# Antibody mutations at an aldehyde dehydrogenase interface

The target is aldehyde dehydrogenase, possibly a single domain of it: MAIFILKERATSRSMVVRARCTSCARTVAVENAGAEGTMVWRDPNLSSVELVRETDKPGLILKSD

The starting antibody Fv, with heavy (HC) and light (LC) chains each numbered sequentially: VH: QVQLVQSGAEVKKPGSSVKVSCKASGGSFSSYGINWVRQAPGQGLEWMGGIYPGYGVINYAQKFQGRVTITADKSTSTAYMELSSLRSEDTAVYYCARTLYHESLFLPILDVWGQGTTVTVSS VL: QSVLTQPPSASGTPGQRVTISCSGSSSNIGDFIVNWYQQLPGTAPKLLIYDDNERPSGVPDRFSGSKSGTSASLAISGLQSEDEADYYCAALDEDLVSWVFGGGIKLTVL

A model of the two together, with the target as the first chain:
């Protein structure tokens, strides 16, 4: 299991999900979609997915503005 | 059934611009994306960019960044693609194509294409 | 320079089965559905197969698709002369943030 960050491209809306793969992470986001609808989380034109790699170094994972 | 109808053929000189329109009929214009794909004579399909009016998103292929502008007018259900600084290599058929979110599959599908607009760039 | 790789041409005789391949990567075919388009000379592309193996209404059942890993195939059984066309595979790509296409394959019916 790994941690993924999904970000909507047009807004600051984001999700942090636990999943086994990138396409799996998009499925979890779709299952938890709100008023934005599900297409946002299926289409890479509308949202991004990034794997959070575990490391011993401190670093920024997600910033909300 | 959704139809995409494009503006007519254009003949342009190098260095000028062209603006191609794509009018959608049927369905909600805000519920899907409009993509621009071109095809040079004897060549394959090349994605240029797309607009999702309901989401406020525009994406451009890196090759065309800076020369292409994609816009939409929701009130007329029309998308536009403008390509500037035209060169002879820009001679092609320009298509618009719809990204539909399939209701039962919950997946985006590039399903409907316009008839194409021939743009010829000649000196 | 297509993102997805297809052979440039294929041929068959009427009644034969032909298979058209398409090769991609984990950022496209590996994670996203594959669509197939038929383009007859002088016309716009037409959706032939979506969601790897589904046919739109009006497409004969002799057209079928399959996908394995990062590769996809279109099969045409009972080949007919009207099947002479260019065929393109397509998918979304996570890294390029775009629709990506194969280079197209010209199918000749002899």
């Amino acid at each position: 299991m790994a941690i993924f960050i999904l970000k909507e491209r047009a807004t600051s809306r984001s999700m942090v999900v636990r999943a086994r793969c990138t396409s799996c992470a998009r499925t979890v986001a779709v299952e938890n979609a709100g008023a934005e609808g599900t297409m946002v989380w299926r289409d890479p034109n509308l949202s991004s997915v990034e794997l959070v790699r575990e490391t011993d170094k401190p670093g920024l994972i997600l910033k909300s503005d | 059934q959704v139809q995409l109808v494009q503006s007519g053929a254009e003949v342009k000189k190098p260095g000028s611009s062209v603006k191609v329109s794509c009018k959608a009929s049927g369905g909600s214009f805000s519920s899907y994306g409009i993509n621009w794909v071109r095809q040079a004579p004897g060549q394959g399909l090349e994605w240029m960019g797309g607009i999702y009016p309901g989401y406020g998103v525009i994406n451009y292929a890196q090759k065309f960044q800076g020369r292409v502008t994609i816009t939409a007018d929701k009130s007329t259900s029309t998308a536009y693609m403008e390509l500037s600084s035209l060169r002879s290599e820009d001679t092609a058929v320009y298509y618009c194509a719809r990204t539909l979110y399939h209701e039962s599959l919950f997946l985006p599908i590039l399903d409907v294409w316009g008839q194409g607009t021939t743009v010829t760039v000649s000196s | 320079q297509s993102v997805l790789t297809q052979p440039p041409s294929a041929s068959g005789t009427p009644g034969q089965r032909v298979t058209i391949s398409c090769s991609g990567s984990s950022s496209n075919i590996g994670d996203f559905i594959v669509n197939w388009y038929q383009q007859l000379p002088g016309t716009a592309p037409k959706l032939l197969i979506y969601d790897d193996n589904e046919r739109p209404s009006g497409v004969p059942d002799r057209f079928s698709g399959s996908k394995s890993g990062t590769s996809a195939s279109l099969a045409i059984s009972g080949l007919q002369s009207e099947d002479e066309a260019d065929y393109y595979c397509a998918a979304l790509d996570e890294d390029l943030v775009s629709w990506v296409f194969g280079g197209g394959i010209k199918l000749t019916v002899l």

None of these binders has been made or assayed; all structures and outcomes are computed.

## LC Glu94Phe

Assume LC Glu94Phe is introduced. Is binding predicted to drop?

Result: Yes, it is predicted to drop. In the parent, the best design so far, this CDR-L3 glutamate forms a salt bridge with target Arg26. Phenylalanine has no charge to pair with the arginine, and the candidate has no reliable pose. The starting design remains the parent.

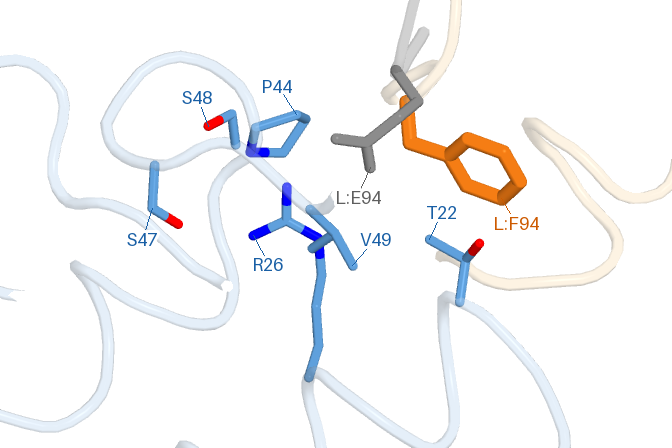
LC Glu94Phe near target Thr22, Arg26 and Pro44, with the old side chain gray, the new one orange and target residues blue. These views use one predicted model apiece and draw its polar contacts as dashes; only those that persist from model to model count as bonds in the text.

## LC Asp31His and Asp93Leu

Gain, loss or no change from LC Asp31His with LC Asp93Leu?

Result: Essentially no predicted change. LC Asp31 rests against target Ser23, whereas the histidine meets target Arg53 and Glu54 in a different pose. LC Asp93 grazes target Pro44, and the leucine finds no lasting contact. The rearrangement brings no evident advantage, and neither mutation is kept.

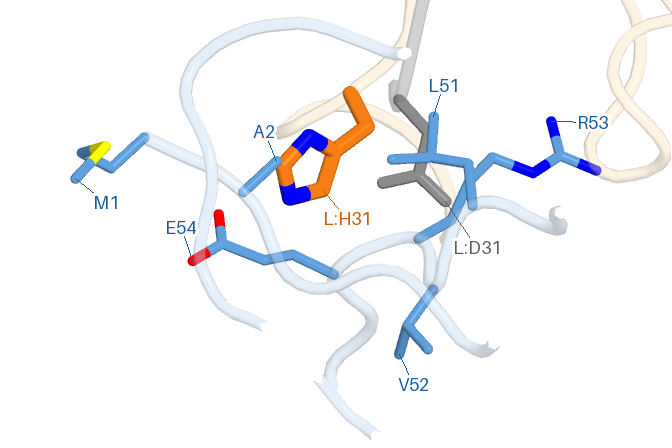
LC Asp31His near target Arg53 and Glu54, with the old binder overlaid on the new pose.

## LC Glu94Tyr

Is LC Glu94Tyr an upgrade over the parent?

Result: No, it is a large predicted downgrade. The salt bridge to target Arg26 is lost, and no dependable pose emerges. Tyrosine's hydroxyl can form hydrogen bonds, but apparently cannot stand in for a carboxylate here.

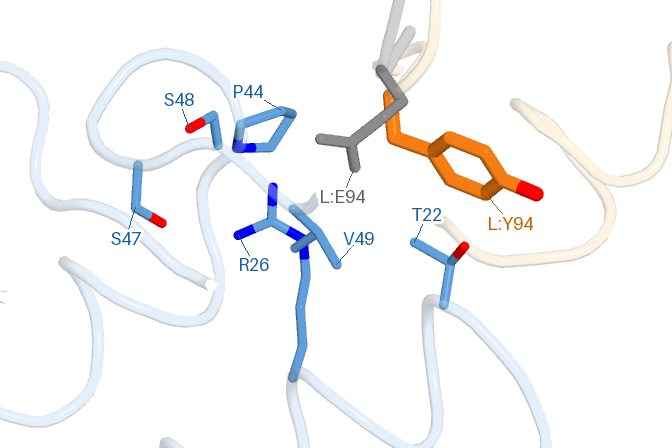
LC Glu94Tyr beside target Thr22, Arg26 and Pro44.

## HC Glu103Asp

Is binding worse or better with HC Glu103Asp?

Result: Neither; predicted binding is about the same. Neither acid makes steady contact with the target from this CDR-H3 position, which may be why shortening the side chain matters little. The glutamate stays.

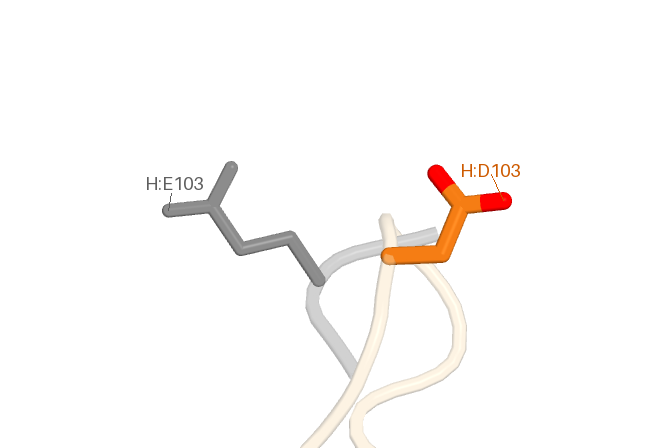
HC Glu103Asp, with no target residue near enough to draw.

## LC Glu94Trp

Were the binder to carry LC Glu94Trp, how would it fare?

Result: It is predicted to fare far worse than the parent. Tryptophan replaces the charged partner of target Arg26 with a bulky ring system, and the pose becomes uncertain. All three aromatic replacements lose ground, suggesting that extra surface cannot repay the lost charge pair.

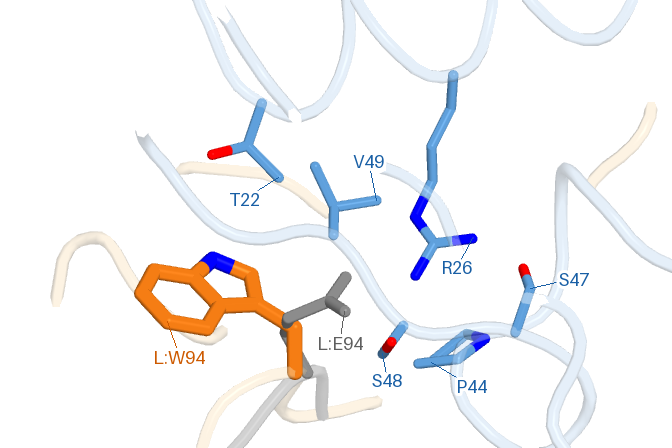
LC Glu94Trp beside target Thr22, Arg26 and Pro44.

## HC Tyr101His

Could HC Tyr101His give the binder a tighter hold?

Result: No, the predicted hold is looser. This CDR-H3 tyrosine hydrogen bonds to target Thr38 and lies against target Thr38, Met39 and Arg42. Histidine is shorter and more polar, so it probably covers that helical patch less well, though the candidate cannot be placed with confidence.

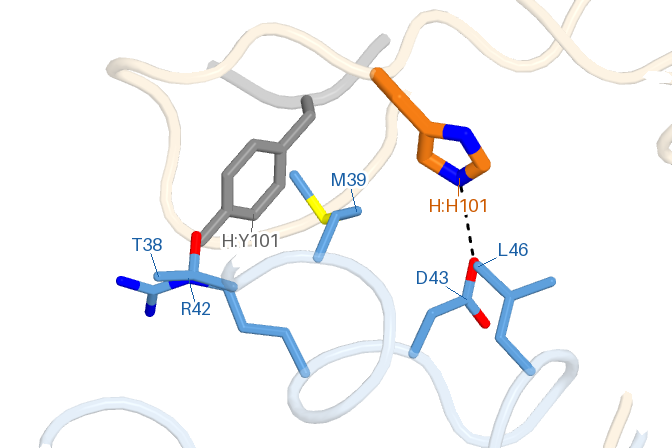
HC Tyr101His near target Thr38, Met39 and Arg42.

## HC Tyr52Val and Val57Tyr

Assume HC Tyr52Val and HC Val57Tyr are introduced together. Is binding predicted to drop?

Result: Yes, a steep drop is predicted. In CDR-H2, HC Tyr52 nestles against target Met39, Asn45 and Leu46 and hydrogen bonds to target Asp43, while HC Val57 touches target Ala10 and Leu46. Swapping the side chains leaves no trustworthy pose. It may open a gap at one site and crowd the other, but the effects cannot be separated.

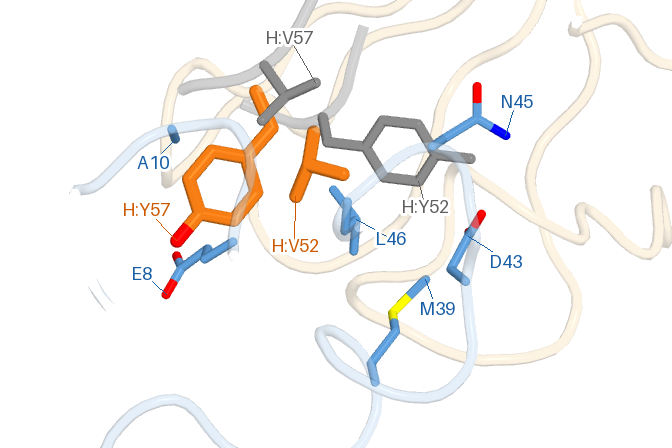
HC Tyr52Val and Val57Tyr overlaid on the parent's pose, near target Ala10, Met39, Asp43, Asn45 and Leu46.

## HC Tyr101Pro and LC Glu94Val

Gain, loss or no change from HC Tyr101Pro with LC Glu94Val?

Result: A large predicted loss. The candidate gives up both the ring that covers target Thr38, Met39 and Arg42 and the salt bridge to target Arg26, and its pose is unresolved. Proline may also distort CDR-H3, though neither mutation can be blamed alone.

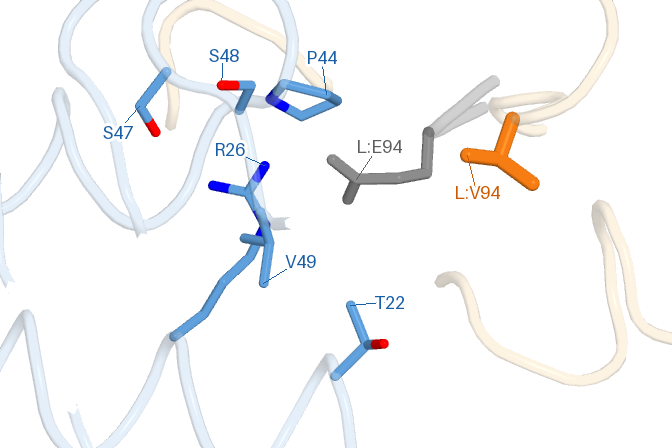
LC Glu94Val overlaid on the parent's pose, near target Thr22, Arg26 and Pro44.

## LC Asp31Gln

Is LC Asp31Gln an upgrade over the parent?

Result: No, it is predicted to be a sideways move. Glutamine touches target Ser23 as aspartate does, so this CDR-L1 contact seems not to need a charge. Elsewhere, HC Tyr101 gains contact with target Leu46, and HC Tyr52 loses its hydrogen bond to target Asp43. The parent is unchanged.

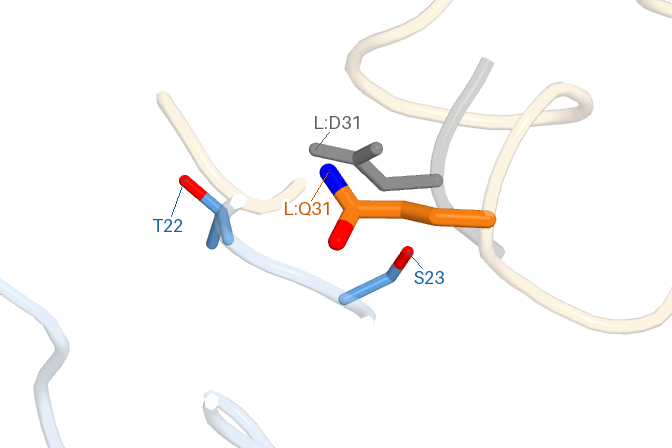
LC Asp31Gln beside target Thr22 and Ser23.

## HC Tyr52Pro

Is binding worse or better with HC Tyr52Pro?

Result: Far worse, by prediction. Proline has neither the aromatic ring that meets target Met39, Asn45 and Leu46 nor the hydroxyl to reach target Asp43, and it restricts the backbone. No convincing pose is found.

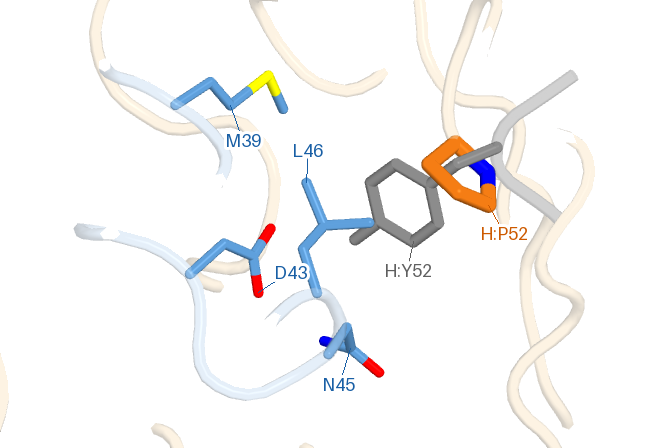
HC Tyr52Pro overlaid on the parent's pose, near target Met39, Asp43, Asn45 and Leu46.

## HC Tyr101Leu and LC Glu94Asp

Were the binder to carry HC Tyr101Leu and LC Glu94Asp, how would it fare?

Result: It is expected to fare worse than the parent. Leucine is hydrophobic but lacks a hydroxyl for target Thr38, while aspartate keeps the charge but has less reach toward target Arg26. Either could explain the loss, and the pose is too uncertain to tell.

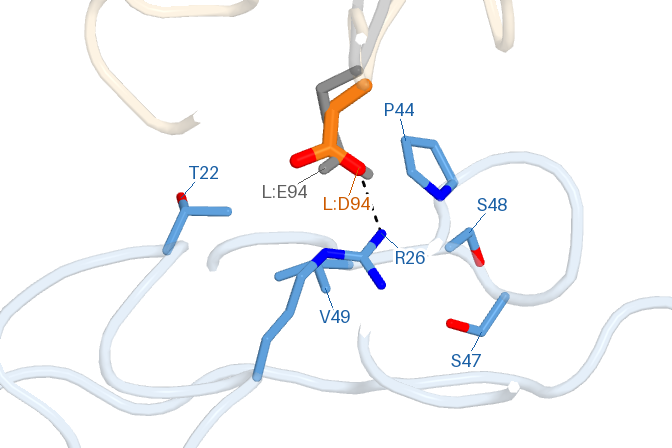
LC Glu94Asp beside target Thr22, Arg26 and Pro44.

## HC Tyr52Phe

Could HC Tyr52Phe give the binder a tighter hold?

Result: No, the predicted hold is much looser. Only the hydroxyl is removed, yet the candidate has no reliable pose. The hydrogen bond to target Asp43 is a tempting explanation, but LC Asp31Gln loses it at no apparent cost. The hydroxyl therefore seems to matter beyond that particular bond.

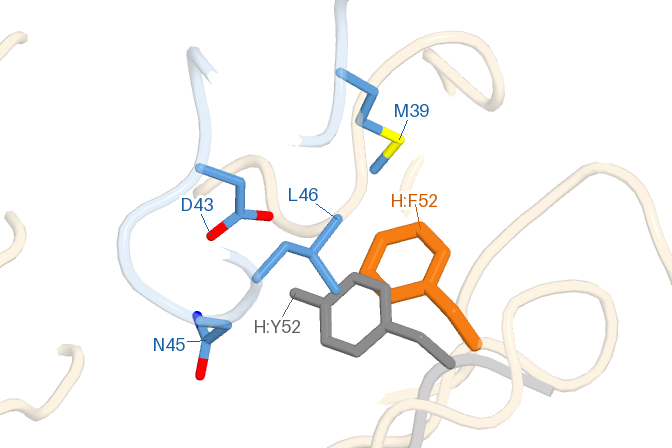
HC Tyr52Phe overlaid on the parent's pose, near target Met39, Asp43, Asn45 and Leu46.

## HC His102Asp

Assume HC His102Asp is introduced. Is binding predicted to drop?

Result: No, it is predicted to rise, and this candidate becomes the parent. The histidine has no stable target contact, and the aspartate only brushes target Met39. Nearby, HC Tyr101 gains contact with target Leu46 and HC Leu107 with target Arg42, while HC Tyr52 loses its hydrogen bond to target Asp43. The benefit may be indirect, coming from how CDR-H3 settles.

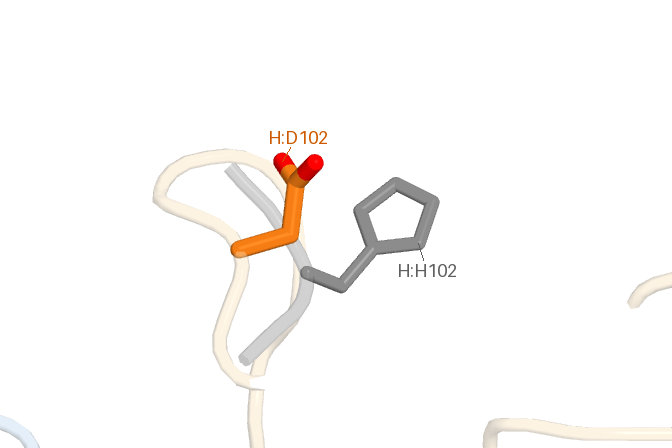
HC His102Asp, with the old binder overlaid on the new pose and no target residue near enough to draw.

## HC Leu107Ser

Gain, loss or no change from HC Leu107Ser?

Result: A predicted gain, which is carried forward. Leucine presses against target Arg42, whereas serine only skims target Met39 and Arg42. HC Glu103 now meets target Gly37 and hydrogen bonds to target Thr38, including its backbone, although HC Val57 loses target Ala10. A smaller side chain plausibly lets the loop approach the helix.

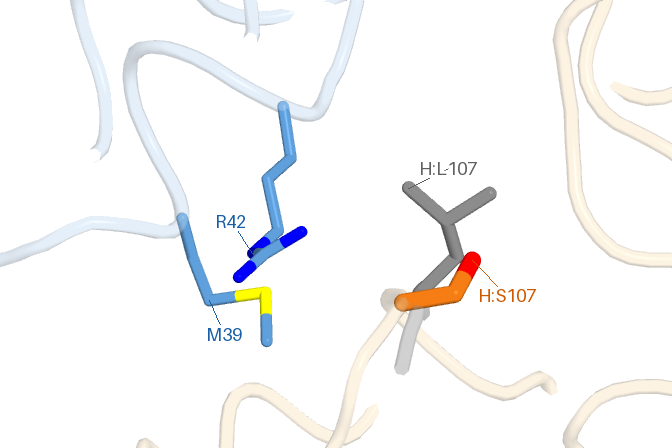
HC Leu107Ser beside target Met39 and Arg42.

## HC Phe106Lys and Ser107Ala

Is HC Phe106Lys with HC Ser107Ala an upgrade over the parent?

Result: Yes, it is a predicted upgrade, and both mutations are kept. Lysine retains phenylalanine's hydrogen bond to target Arg42, made through the binder's backbone. Alanine, like serine, lightly touches target Met39 and Arg42. These unchanged contacts do not explain the gain, and neither mutation can take sole credit.

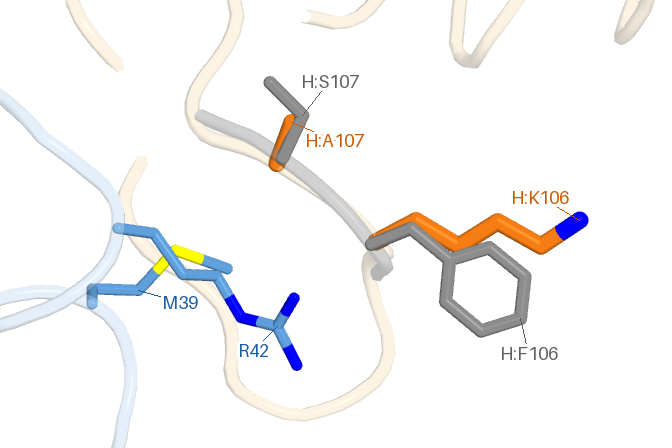
HC Phe106Lys and Ser107Ala beside target Met39 and Arg42.

## HC Leu105Pro

Is binding worse or better with HC Leu105Pro?

Result: Predicted binding is worse, so leucine stays. Both residues only graze target Met39, but HC Glu103 loses its contact with target Gly37 and its hydrogen bond to the backbone of target Thr38. Proline's constrained backbone may pull that part of the loop out of position.

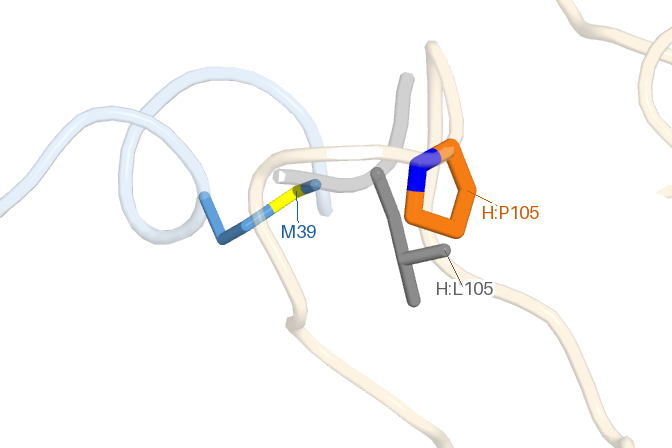
HC Leu105Pro beside target Met39.

## HC Pro108Ile

Were the binder to carry HC Pro108Ile, how would it fare?

Result: It is predicted to fare worse than the parent. Proline sits against target Met39 and Asp43, while isoleucine meets target Arg42 and Asp43. HC Tyr52 switches its hydrogen bond from target Asn45 to Asp43, HC Tyr101 leaves target Asp43 and bonds to target Thr38, and HC Val57 regains target Ala10. Proline may support a more favorable arrangement of the tyrosines, and it stays.

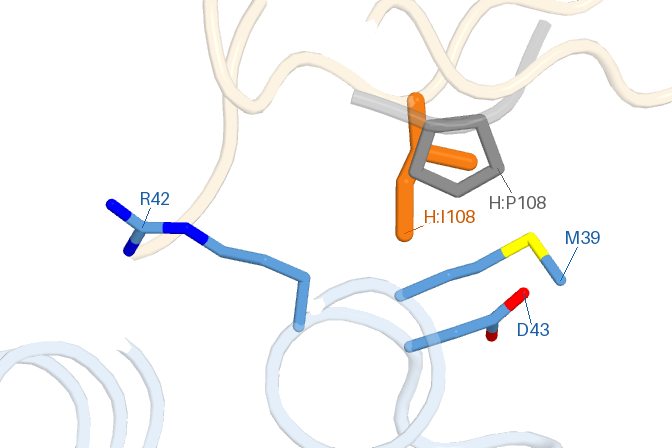
HC Pro108Ile beside target Met39, Arg42 and Asp43.

## HC His102Asp, Phe106Lys and Leu107Ala together

The best design carries these three CDR-H3 mutations, has a confidently modelled interface, and is predicted to bind far better than the start: VH: QVQLVQSGAEVKKPGSSVKVSCKASGGSFSSYGINWVRQAPGQGLEWMGGIYPGYGVINYAQKFQGRVTITADKSTSTAYMELSSLRSEDTAVYYCARTLYDESLKAPILDVWGQGTTVTVSS VL: QSVLTQPPSASGTPGQRVTISCSGSSSNIGDFIVNWYQQLPGTAPKLLIYDDNERPSGVPDRFSGSKSGTSASLAISGLQSEDEADYYCAALDEDLVSWVFGGGIKLTVL

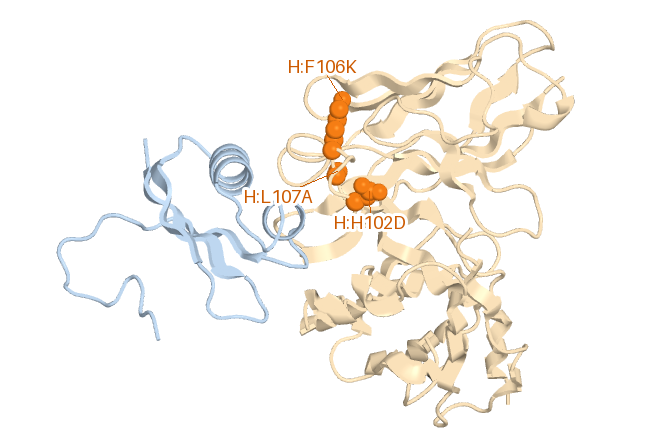
The final complex, with the target pale blue, the binder pale orange and HC His102Asp, Phe106Lys and Leu107Ala as orange spheres.

What does this target want from a binder? The predictions favor tyrosines at HC 52 and HC 101, combining ring packing with hydrogen bonding. In the final model both touch target Leu46, and they bond to target Asn45 and Asp43 respectively. They also favor glutamate at LC 94 opposite target Arg26, and proline at HC 108 against target Met39 and Asp43. HC Tyr55 and Asn59 and LC Phe32, Leu92 and Val97 add contacts, though no candidate varies them.

In CDR-H3, the predictions prefer aspartate at HC 102 and a small residue at HC 107, a setting in which HC Glu103 reaches target Thr38. HC 106 holds target Arg42 through its backbone, and lysine there is supported only alongside HC Ala107. LC 31 appears tolerant. The changes to avoid are aromatics at LC 94, replacing either key tyrosine even with a similar residue, proline at HC 105 and isoleucine at HC 108.